# Side-chain replacements in a nanobody against a PemK/MazF family toxin

The target was a type II toxin-antitoxin system PemK/MazF family toxin from Lactobacillaceae.

Target sequence: MKIFIANVSFDEQPNTTKRRPALVVAYNNQYVTAFKITSKFGSKSRSIQSTYFPILEWKKAGLYKASYVDTHKLYQISANAVFKRPPIGELTSNDVARLKLFIQKPTNISDES

Starting nanobody, numbered sequentially along the chain: EVQLQASGGGLVQAGGSLRLSCAASGSDSLLVYMAWYRQSPGKERELVAKSIIRKLSYADSVKGRFTISNDAAKNTVDLQMNSLKPEDTAVYYCNASSGPSADPGYPGINVWGQGTQVTVSS

In silico complex, binder last:
Amino acid sequence: MKIFIANVSFDEQPNTTKRRPALVVAYNNQYVTAFKITSKFGSKSRSIQSTYFPILEWKKAGLYKASYVDTHKLYQISANAVFKRPPIGELTSNDVARLKLFIQKPTNISDES
Amino acid sequence: EVQLQASGGGLVQAGGSLRLSCAASGSDSLLVYMAWYRQSPGKERELVAKSIIRKLSYADSVKGRFTISNDAAKNTVDLQMNSLKPEDTAVYYCNASSGPSADPGYPGINVWGQGTQVTVSS
């Protein structure tokens, strides 16, 4: 799973986007499906914090500081916008395995749909 | 190539319990959506329970009676069905996707398992 810089909306300000690392989960010719990567943890609710996956080997992944995969929301982004530039890095195989286990563990987050 | 295999169906009397299991094999992809659907004769397939990125939800008709869970070590998604009613009689299907729904328009994997029959006698 490769990491790209992409425009991703803020949870607090959904009409505002910021360029930040995004973990690409799947893609086709039109769209990328991705998680947001962030180094900000403490400003989130405890419910949202429980969805933050700590990247253990963030330096090897090409990140400059300790970072989390924000799994509370999955973004669909234009493939053209994401793939204009090369990836900045890639999760290690160890962190991919850890993320798969993390994703499959249910939480007490309320269903939003 | 991802393959899903559903099992655990059978005949049970009303008020009884069954546990369905859906085993995934051959996938290195991140599966973020897992769900159980059911289809009664003459009706459309309907969603029963889903797990999206660690969030669980249920159809109103099964809330409090059914529980979806997963076992990452066995790579299975299970449906525990309690207090079964004749209306729960259906073929049950599991679905898994790398997108946030069963909609095949999302990029990545979207696969369906074979159905397993659940029959609840009155």

All structures and binding outcomes described here were computed rather than measured.

## Proline 107 to leucine, glycine 108 to methionine

The first step changed two neighbors in the binder's CDR3, proline 107 to leucine and glycine 108 to methionine. In silico, affinity fell far below that of the starting design, which remained the template for further changes. Pro107 had rested against target Ala26, Tyr27, Asn28 and Tyr31, with Gly108 grazing Ala26 and Tyr27. The variant could not be placed reliably. Proline restricts the backbone and glycine permits unusual turns, so either replacement may have disturbed the loop.

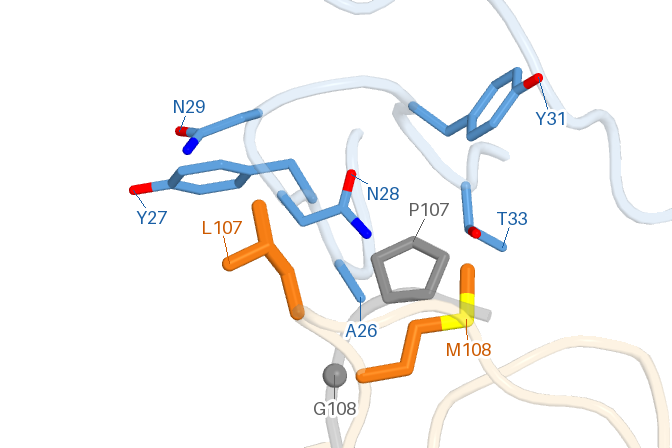
Proline 107 to leucine and glycine 108 to methionine, laid onto the earlier pose near target Ala26, Tyr27, Asn28 and Tyr31, with old side chains gray, new ones orange and target residues blue. Here and below, any dashes link polar atoms that lie close in one sampled model; the description keeps to bonds found in a majority of the models.

## Aspartate 28 to arginine, tyrosine 106 to serine

According to the model, changing aspartate 28 to arginine in CDR1 and tyrosine 106 to serine in CDR3 likely diminished binding, and neither was kept. The backbone of Asp28 had formed a hydrogen bond with target Lys100, while Tyr106 had lain against target Gln76. No dependable pose emerged. Both a positive charge near the lysine and the loss of the aromatic ring were plausible causes.

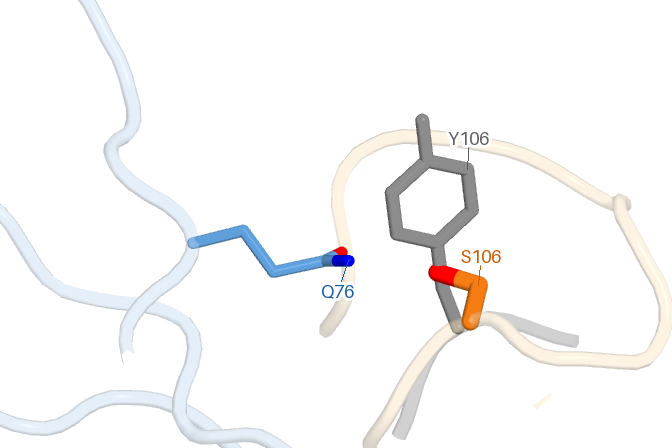
Tyrosine 106 to serine, with target Gln76.

## Isoleucine 52 to phenylalanine, isoleucine 109 to valine

The variant with isoleucine 52 to phenylalanine in CDR2 and isoleucine 109 to valine in CDR3 outperformed the template in predicted binding and took its place. Neither isoleucine had touched the target consistently. Phe52 now brushed target Leu74, Val109 still made no lasting contact, and binder Pro107 extended its packing to target Thr33. The pair may have seated the loops better, though their contributions could not be separated.

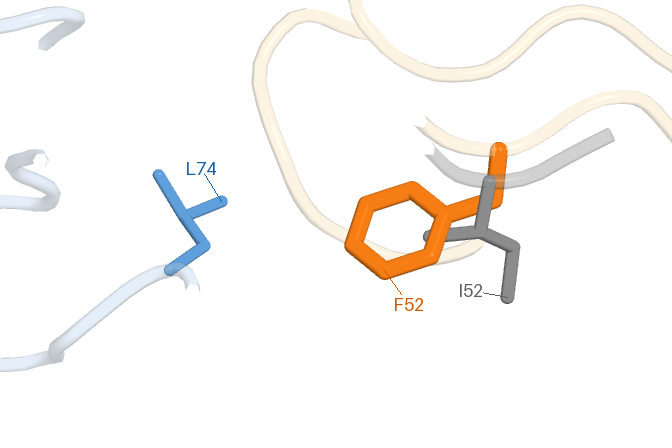
Isoleucine 52 to phenylalanine, with target Leu74.

## Leucine 31 to tryptophan, leucine 56 to glycine

For leucine 31 to tryptophan in CDR1 with leucine 56 to glycine in CDR2, computed affinity declined sharply, and the template was retained. Leu31 had only grazed target Ile103, but Trp31 lay against target Met1, Val25, Phe35, Leu99, Lys100 and Ile103. The pose shifted, and binder Leu30 lost Met1, Val25 and Ile103. Position 56 exchanged its packing against target Pro106 for a backbone hydrogen bond with target Ser110.

Binder Tyr33 and Ser51 also gained contacts, with target Leu74 and Ile109 respectively. The tryptophan appeared to displace Leu30 from its hydrophobic patch, and the new contacts evidently did not repay what was lost.

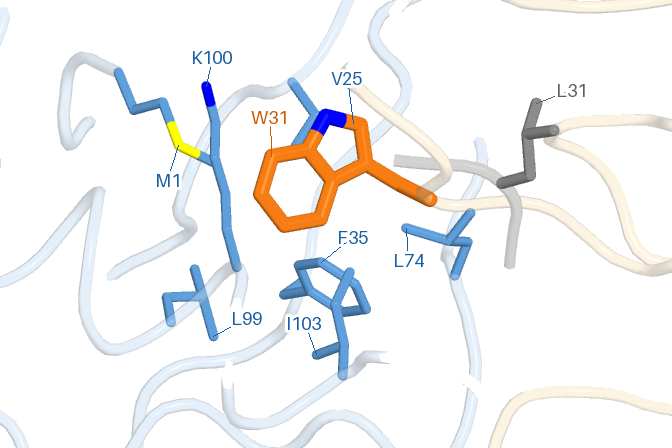
Leucine 31 to tryptophan, with the old binder laid onto the new pose near target Met1, Val25, Phe35, Leu99, Lys100 and Ile103.

## Leucine 30 to isoleucine, phenylalanine 52 to methionine

With leucine 30 to isoleucine in CDR1 and phenylalanine 52 to methionine in CDR2, the modelled target was engaged far worse than by the template, and both were dropped. Ile30 kept target Met1, Leu99 and Lys100 but lost Val25 and Ile103. Met52 brushed target Ile103 instead of Leu74. In CDR3, Tyr106 lost target Gln76, and Pro107 lost target Ala26 and Tyr27. Isoleucine branches closer to the backbone than leucine and may have fitted the patch poorly, although the lost phenylalanine could also have been responsible.

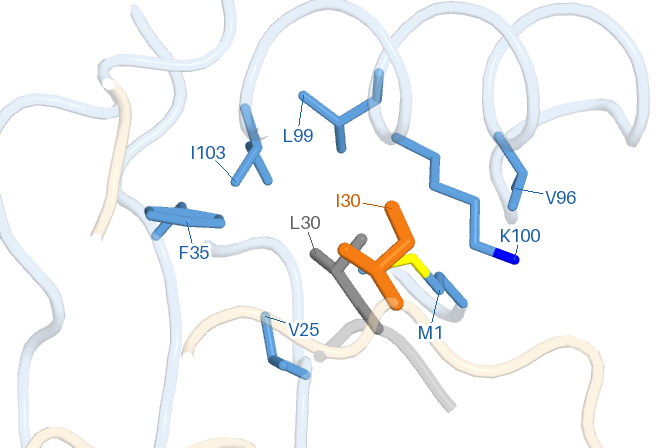
Leucine 30 to isoleucine, with target Met1, Val25, Leu99, Lys100 and Ile103.

## Arginine 54 to serine, proline 107 to valine

Changing arginine 54 to serine in CDR2 and proline 107 to valine in CDR3 lowered affinity greatly in silico, so the template stood. Arg54 had formed hydrogen bonds to the backbone of target Ser50, Phe102 and Lys105 while lying along Phe102, Ile103 and Lys105 through Thr107. Its own backbone had bonded to those of Ile103 and Thr107. Serine is too short for such a span, and valine lacks the proline ring. With both sites altered, the model found no convincing pose.

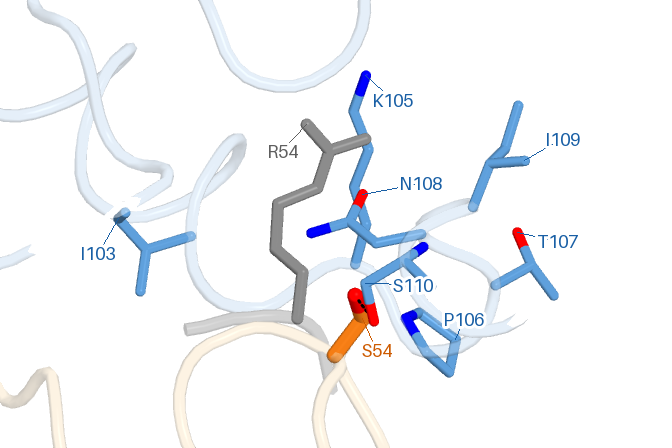
Arginine 54 to serine, with target Ile103, Lys105, Pro106 and Thr107.

## Serine 29 to aspartate, leucine 31 to phenylalanine

The model suggested that serine 29 to aspartate and leucine 31 to phenylalanine, both in CDR1, had little effect on binding. They were not adopted. Position 29 still only skimmed target Lys100, so the added negative charge found no firm partner. Phe31 remained at the edge of target Ile103, as leucine had, without entering the patch that tryptophan had occupied.

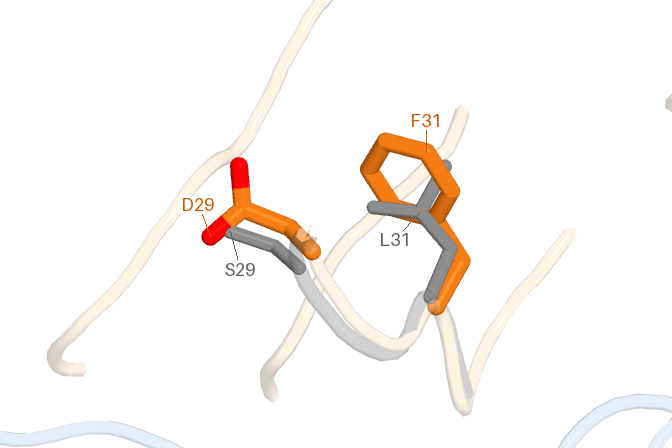
Serine 29 to aspartate and leucine 31 to phenylalanine, with no target residue near enough to be drawn.

## Leucine 56 to methionine, glycine 108 to tyrosine

The variant carrying leucine 56 to methionine in CDR2 and glycine 108 to tyrosine in CDR3 underperformed the template by a wide margin in predicted binding and was set aside. Leu56 had rested on target Pro106, and Gly108 had just reached target Ala26. The new pose was uncertain. As in the first step, a large side chain at 108 may have crowded the loop, though the change at 56 could not be excluded.

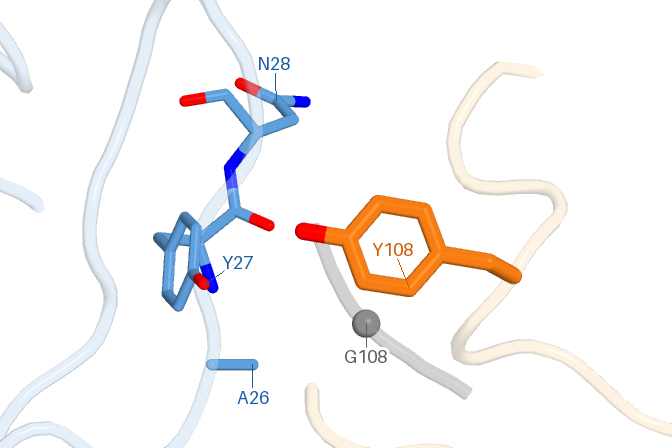
Glycine 108 to tyrosine, laid onto the earlier pose near target Ala26, Tyr27 and Asn28.

## Tyrosine 106 to serine, proline 107 to serine

For tyrosine 106 to serine with proline 107 to serine, predicted affinity declined steeply, leaving the template unchanged. These CDR3 rings had covered target Gln76 and the surface formed by target Ala26, Tyr27, Asn28, Tyr31 and Thr33. The variant had no trustworthy pose. Small polar side chains probably offered too little surface and left the loop more mobile.

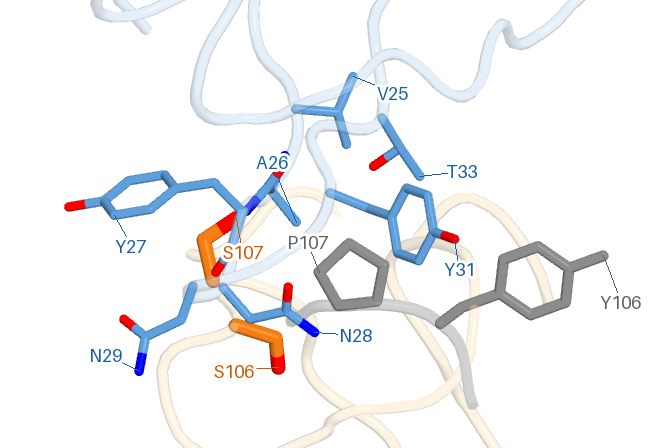
Tyrosine 106 to serine and proline 107 to serine, laid onto the earlier pose near target Ala26, Tyr27, Asn28, Tyr31 and Thr33.

## Leucine 30 to methionine

With leucine 30 to methionine alone, the target was predicted to be engaged about as well as by the template, which was kept. In CDR1, Met30 reproduced the leucine's contacts with target Met1, Val25, Leu99, Lys100 and Ile103. The patch thus seemed to accept either hydrophobic side chain, and both, unlike isoleucine, are unbranched at the beta carbon.

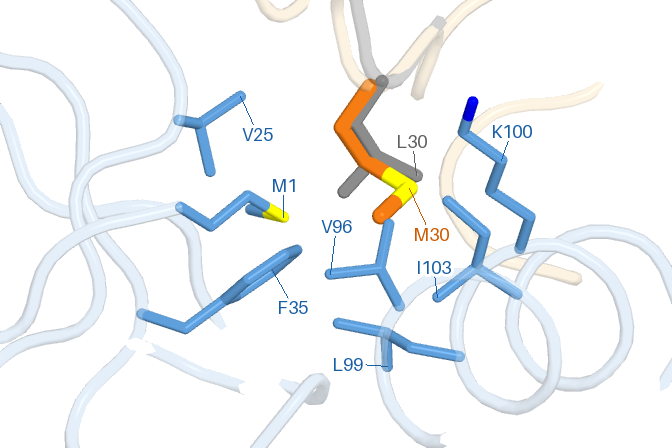
Leucine 30 to methionine, with target Met1, Val25, Leu99, Lys100 and Ile103.

## Arginine 54 to valine, tyrosine 58 to aspartate

In silico, arginine 54 to valine with tyrosine 58 to aspartate, both in CDR2, left affinity far below the template's, and the pair was discarded. No reliable pose was obtained. Valine has no side-chain donor for the backbone of target Ser50, Phe102 and Lys105. Tyr58 had made no persistent target contact, so losing the arginine was the likelier cause, although an effect on the binder's fold remained possible.

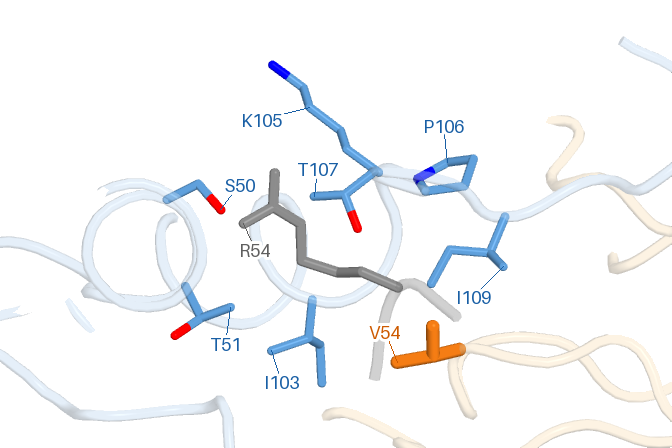
Arginine 54 to valine, laid onto the earlier pose near target Ser50, Ile103, Lys105, Pro106 and Thr107.

## Aspartate 28 to phenylalanine

By the model's account, aspartate 28 to phenylalanine likely left binding unchanged, and it was not carried forward. The backbone hydrogen bond from this CDR1 position to target Lys100 gave way to a glancing contact. Neither that bond nor the negative charge therefore appeared essential. The earlier decline with Arg28 and Ser106 more probably arose from the added positive charge or the missing tyrosine.

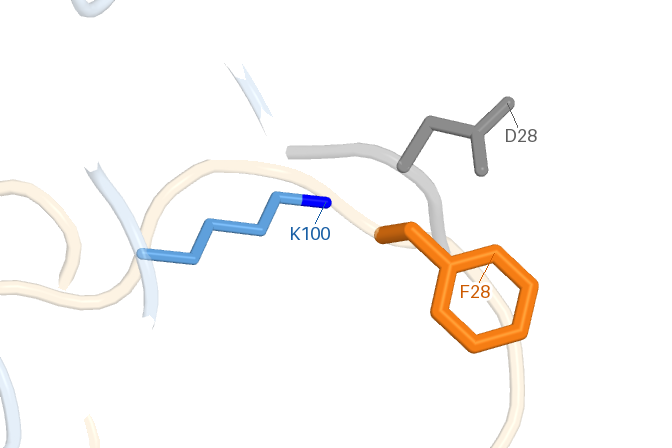
Aspartate 28 to phenylalanine, with target Lys100.

## Tyrosine 58 to asparagine, proline 107 to histidine

The variant with tyrosine 58 to asparagine in CDR2 and proline 107 to histidine in CDR3 fell far short of the template in computed binding and was rejected. It could not be positioned with confidence. Because Tyr58 had no regular target partner, suspicion fell mainly on position 107. Histidine's larger, polar ring may have fitted poorly against target Ala26, Tyr27, Asn28, Tyr31 and Thr33, and it cannot constrain the backbone as proline does.

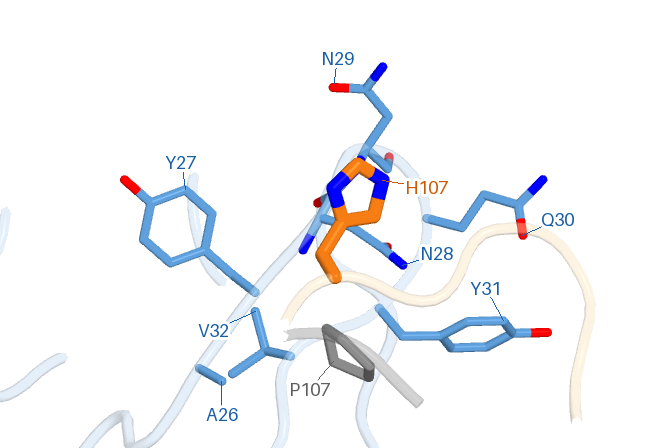
Proline 107 to histidine, laid onto the earlier pose near target Ala26, Tyr27, Asn28 and Tyr31.

## Arginine 54 to tyrosine, leucine 56 to isoleucine

For arginine 54 to tyrosine with leucine 56 to isoleucine, modelled affinity dropped heavily, and the template stayed. Both CDR2 residues had touched target Pro106, and the variant's pose was unresolved. Tyrosine is large, but its rigid ring and lone hydroxyl probably could not reproduce arginine's hydrogen bonds to the target backbone. The altered branching at 56 may have contributed.

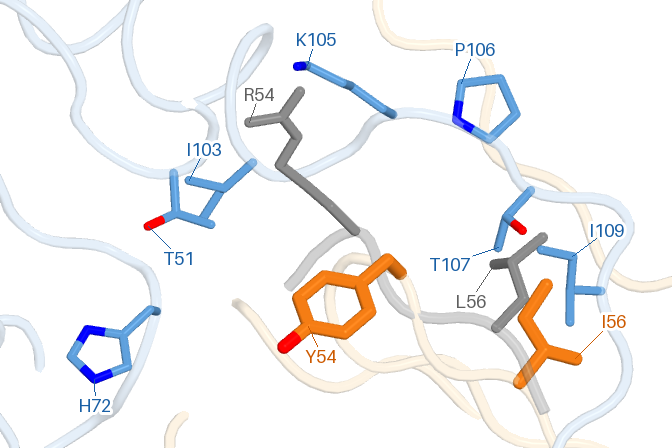
Arginine 54 to tyrosine and leucine 56 to isoleucine, with target Ile103, Lys105, Pro106 and Thr107.

## Serine 98 to asparagine

With serine 98 to asparagine in CDR3, predicted engagement of the target matched that of the template, which was retained. Ser98 had lightly touched target Val25, Ala26, Thr33 and Leu74, whereas Asn98 settled against Ala26. Binder Leu56 also gained a backbone hydrogen bond with target Asp111. These added contacts brought no evident benefit.

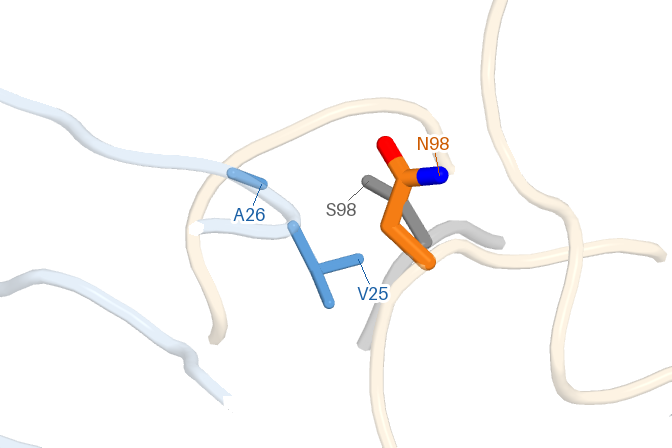
Serine 98 to asparagine, with target Val25 and Ala26.

## Serine 98 to threonine

In silico, the serine 98 to threonine variant improved on the template's affinity and became the new template. Thr98 made the same light contacts with target Val25, Ala26, Thr33 and Leu74, so the contacts did not explain the gain. Threonine keeps the hydroxyl and adds a methyl group on the beta carbon, which may have steadied CDR3 in a way that neither serine nor asparagine could.

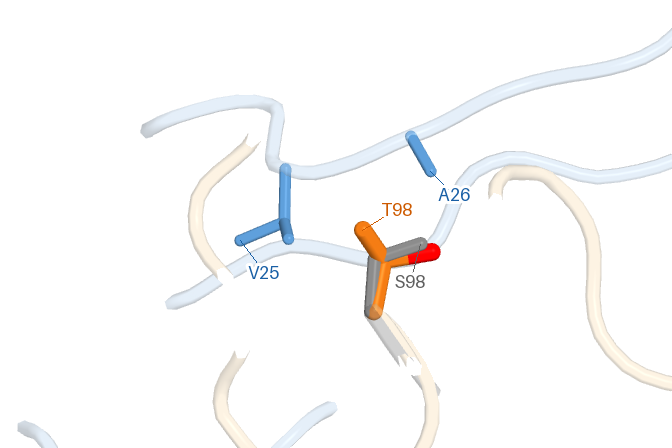
Serine 98 to threonine, with target Val25 and Ala26.

## Arginine 54 to lysine, tyrosine 106 to aspartate

The model indicated that arginine 54 to lysine in CDR2 with tyrosine 106 to aspartate in CDR3 likely weakened binding severely, and neither was kept. Lys54 preserved the hydrogen bonds to the backbone of target Phe102 and Lys105 and packed along Pro106 and Thr107. However, the bond to target Ser50 and the backbone pairing with Ile103 disappeared. Asp106 scarcely reached target Gln76, and binder Pro107 lost target Thr33. Lysine's amino group seemed only a partial substitute for the broad guanidinium, but the missing tyrosine may have mattered as much.

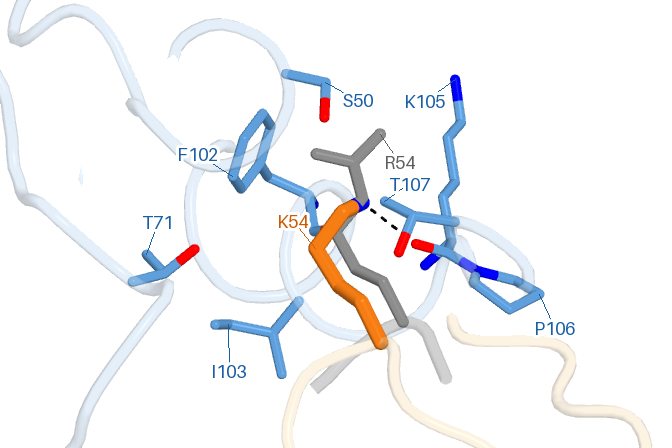
Arginine 54 to lysine, with target Ser50, Phe102, Ile103, Lys105, Pro106 and Thr107.

## Serine 29 to proline, methionine 34 to arginine

The variant with serine 29 to proline and methionine 34 to arginine, both in CDR1, surpassed the template in predicted binding and replaced it. Pro29 skimmed target Lys100 just as serine had. Arg34 lightly touched target Gln104, whereas methionine had made no sustained contact. Such small differences hardly accounted for the result. Proline may have stiffened the loop beside Leu30, or arginine may have suited the polar rim, but neither was tested alone.

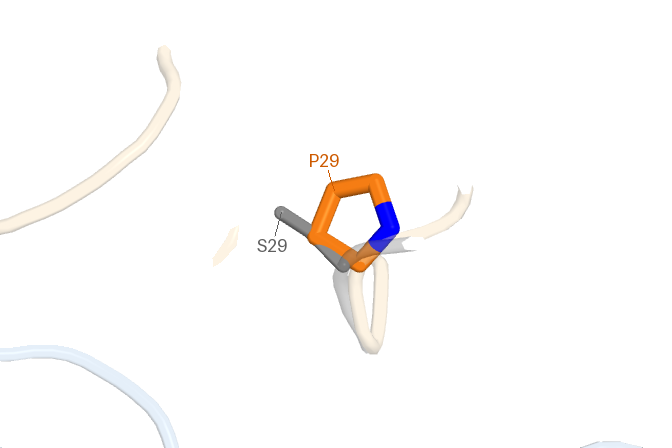
Serine 29 to proline, with no target residue near enough to be drawn.

## The resulting design

This last template was the best design overall, with a confidently modelled interface and predicted binding far better than at the start. It carried serine 29 to proline, methionine 34 to arginine, isoleucine 52 to phenylalanine, serine 98 to threonine and isoleucine 109 to valine.

Final sequence: EVQLQASGGGLVQAGGSLRLSCAASGSDPLLVYRAWYRQSPGKERELVAKSFIRKLSYADSVKGRFTISNDAAKNTVDLQMNSLKPEDTAVYYCNASTGPSADPGYPGVNVWGQGTQVTVSS

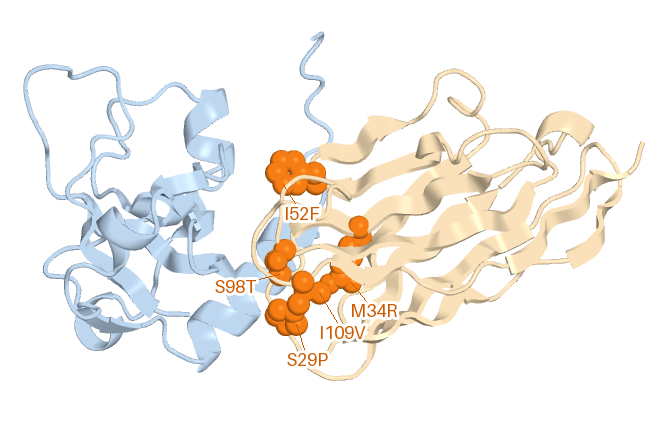
The final complex, with the target pale blue, the binder pale orange and the side chains that differ from the start shown as orange spheres.

## What the target asked of a binder

The predictions favored arginine at binder position 54, donating hydrogen bonds to the backbone of target Ser50, Phe102 and Lys105. They favored leucine or methionine at 30, against target Met1, Val25, Leu99, Lys100 and Ile103. In CDR3 they favored proline at 107, against target Ala26, Tyr27, Asn28, Tyr31 and Thr33, flanked by glycine at 108 and by tyrosine at 106 on target Gln76. Leucine at 56 covered target Pro106.

Binder Val32, Ile53 and Asn70 were never varied. In the final model, Val32 lay against target Phe35, Ile53 against Phe35, Thr71 and Ile103, and framework Asn70 bonded to the backbone of Gln104. Binder Asp28 formed a salt bridge with target Lys100, although phenylalanine had been tolerated at 28 in an earlier template.

Changes to avoid were any replacement at binder positions 54, 56 or 106 through 108, isoleucine at 30 and tryptophan at 31. Each was tested only alongside another change, so individual blame remained an inference. The predicted gains came from positions with little direct contact, and only threonine at 98 earned its credit alone. Overall, the predictions favored preserving the main contacts and adjusting the residues around them.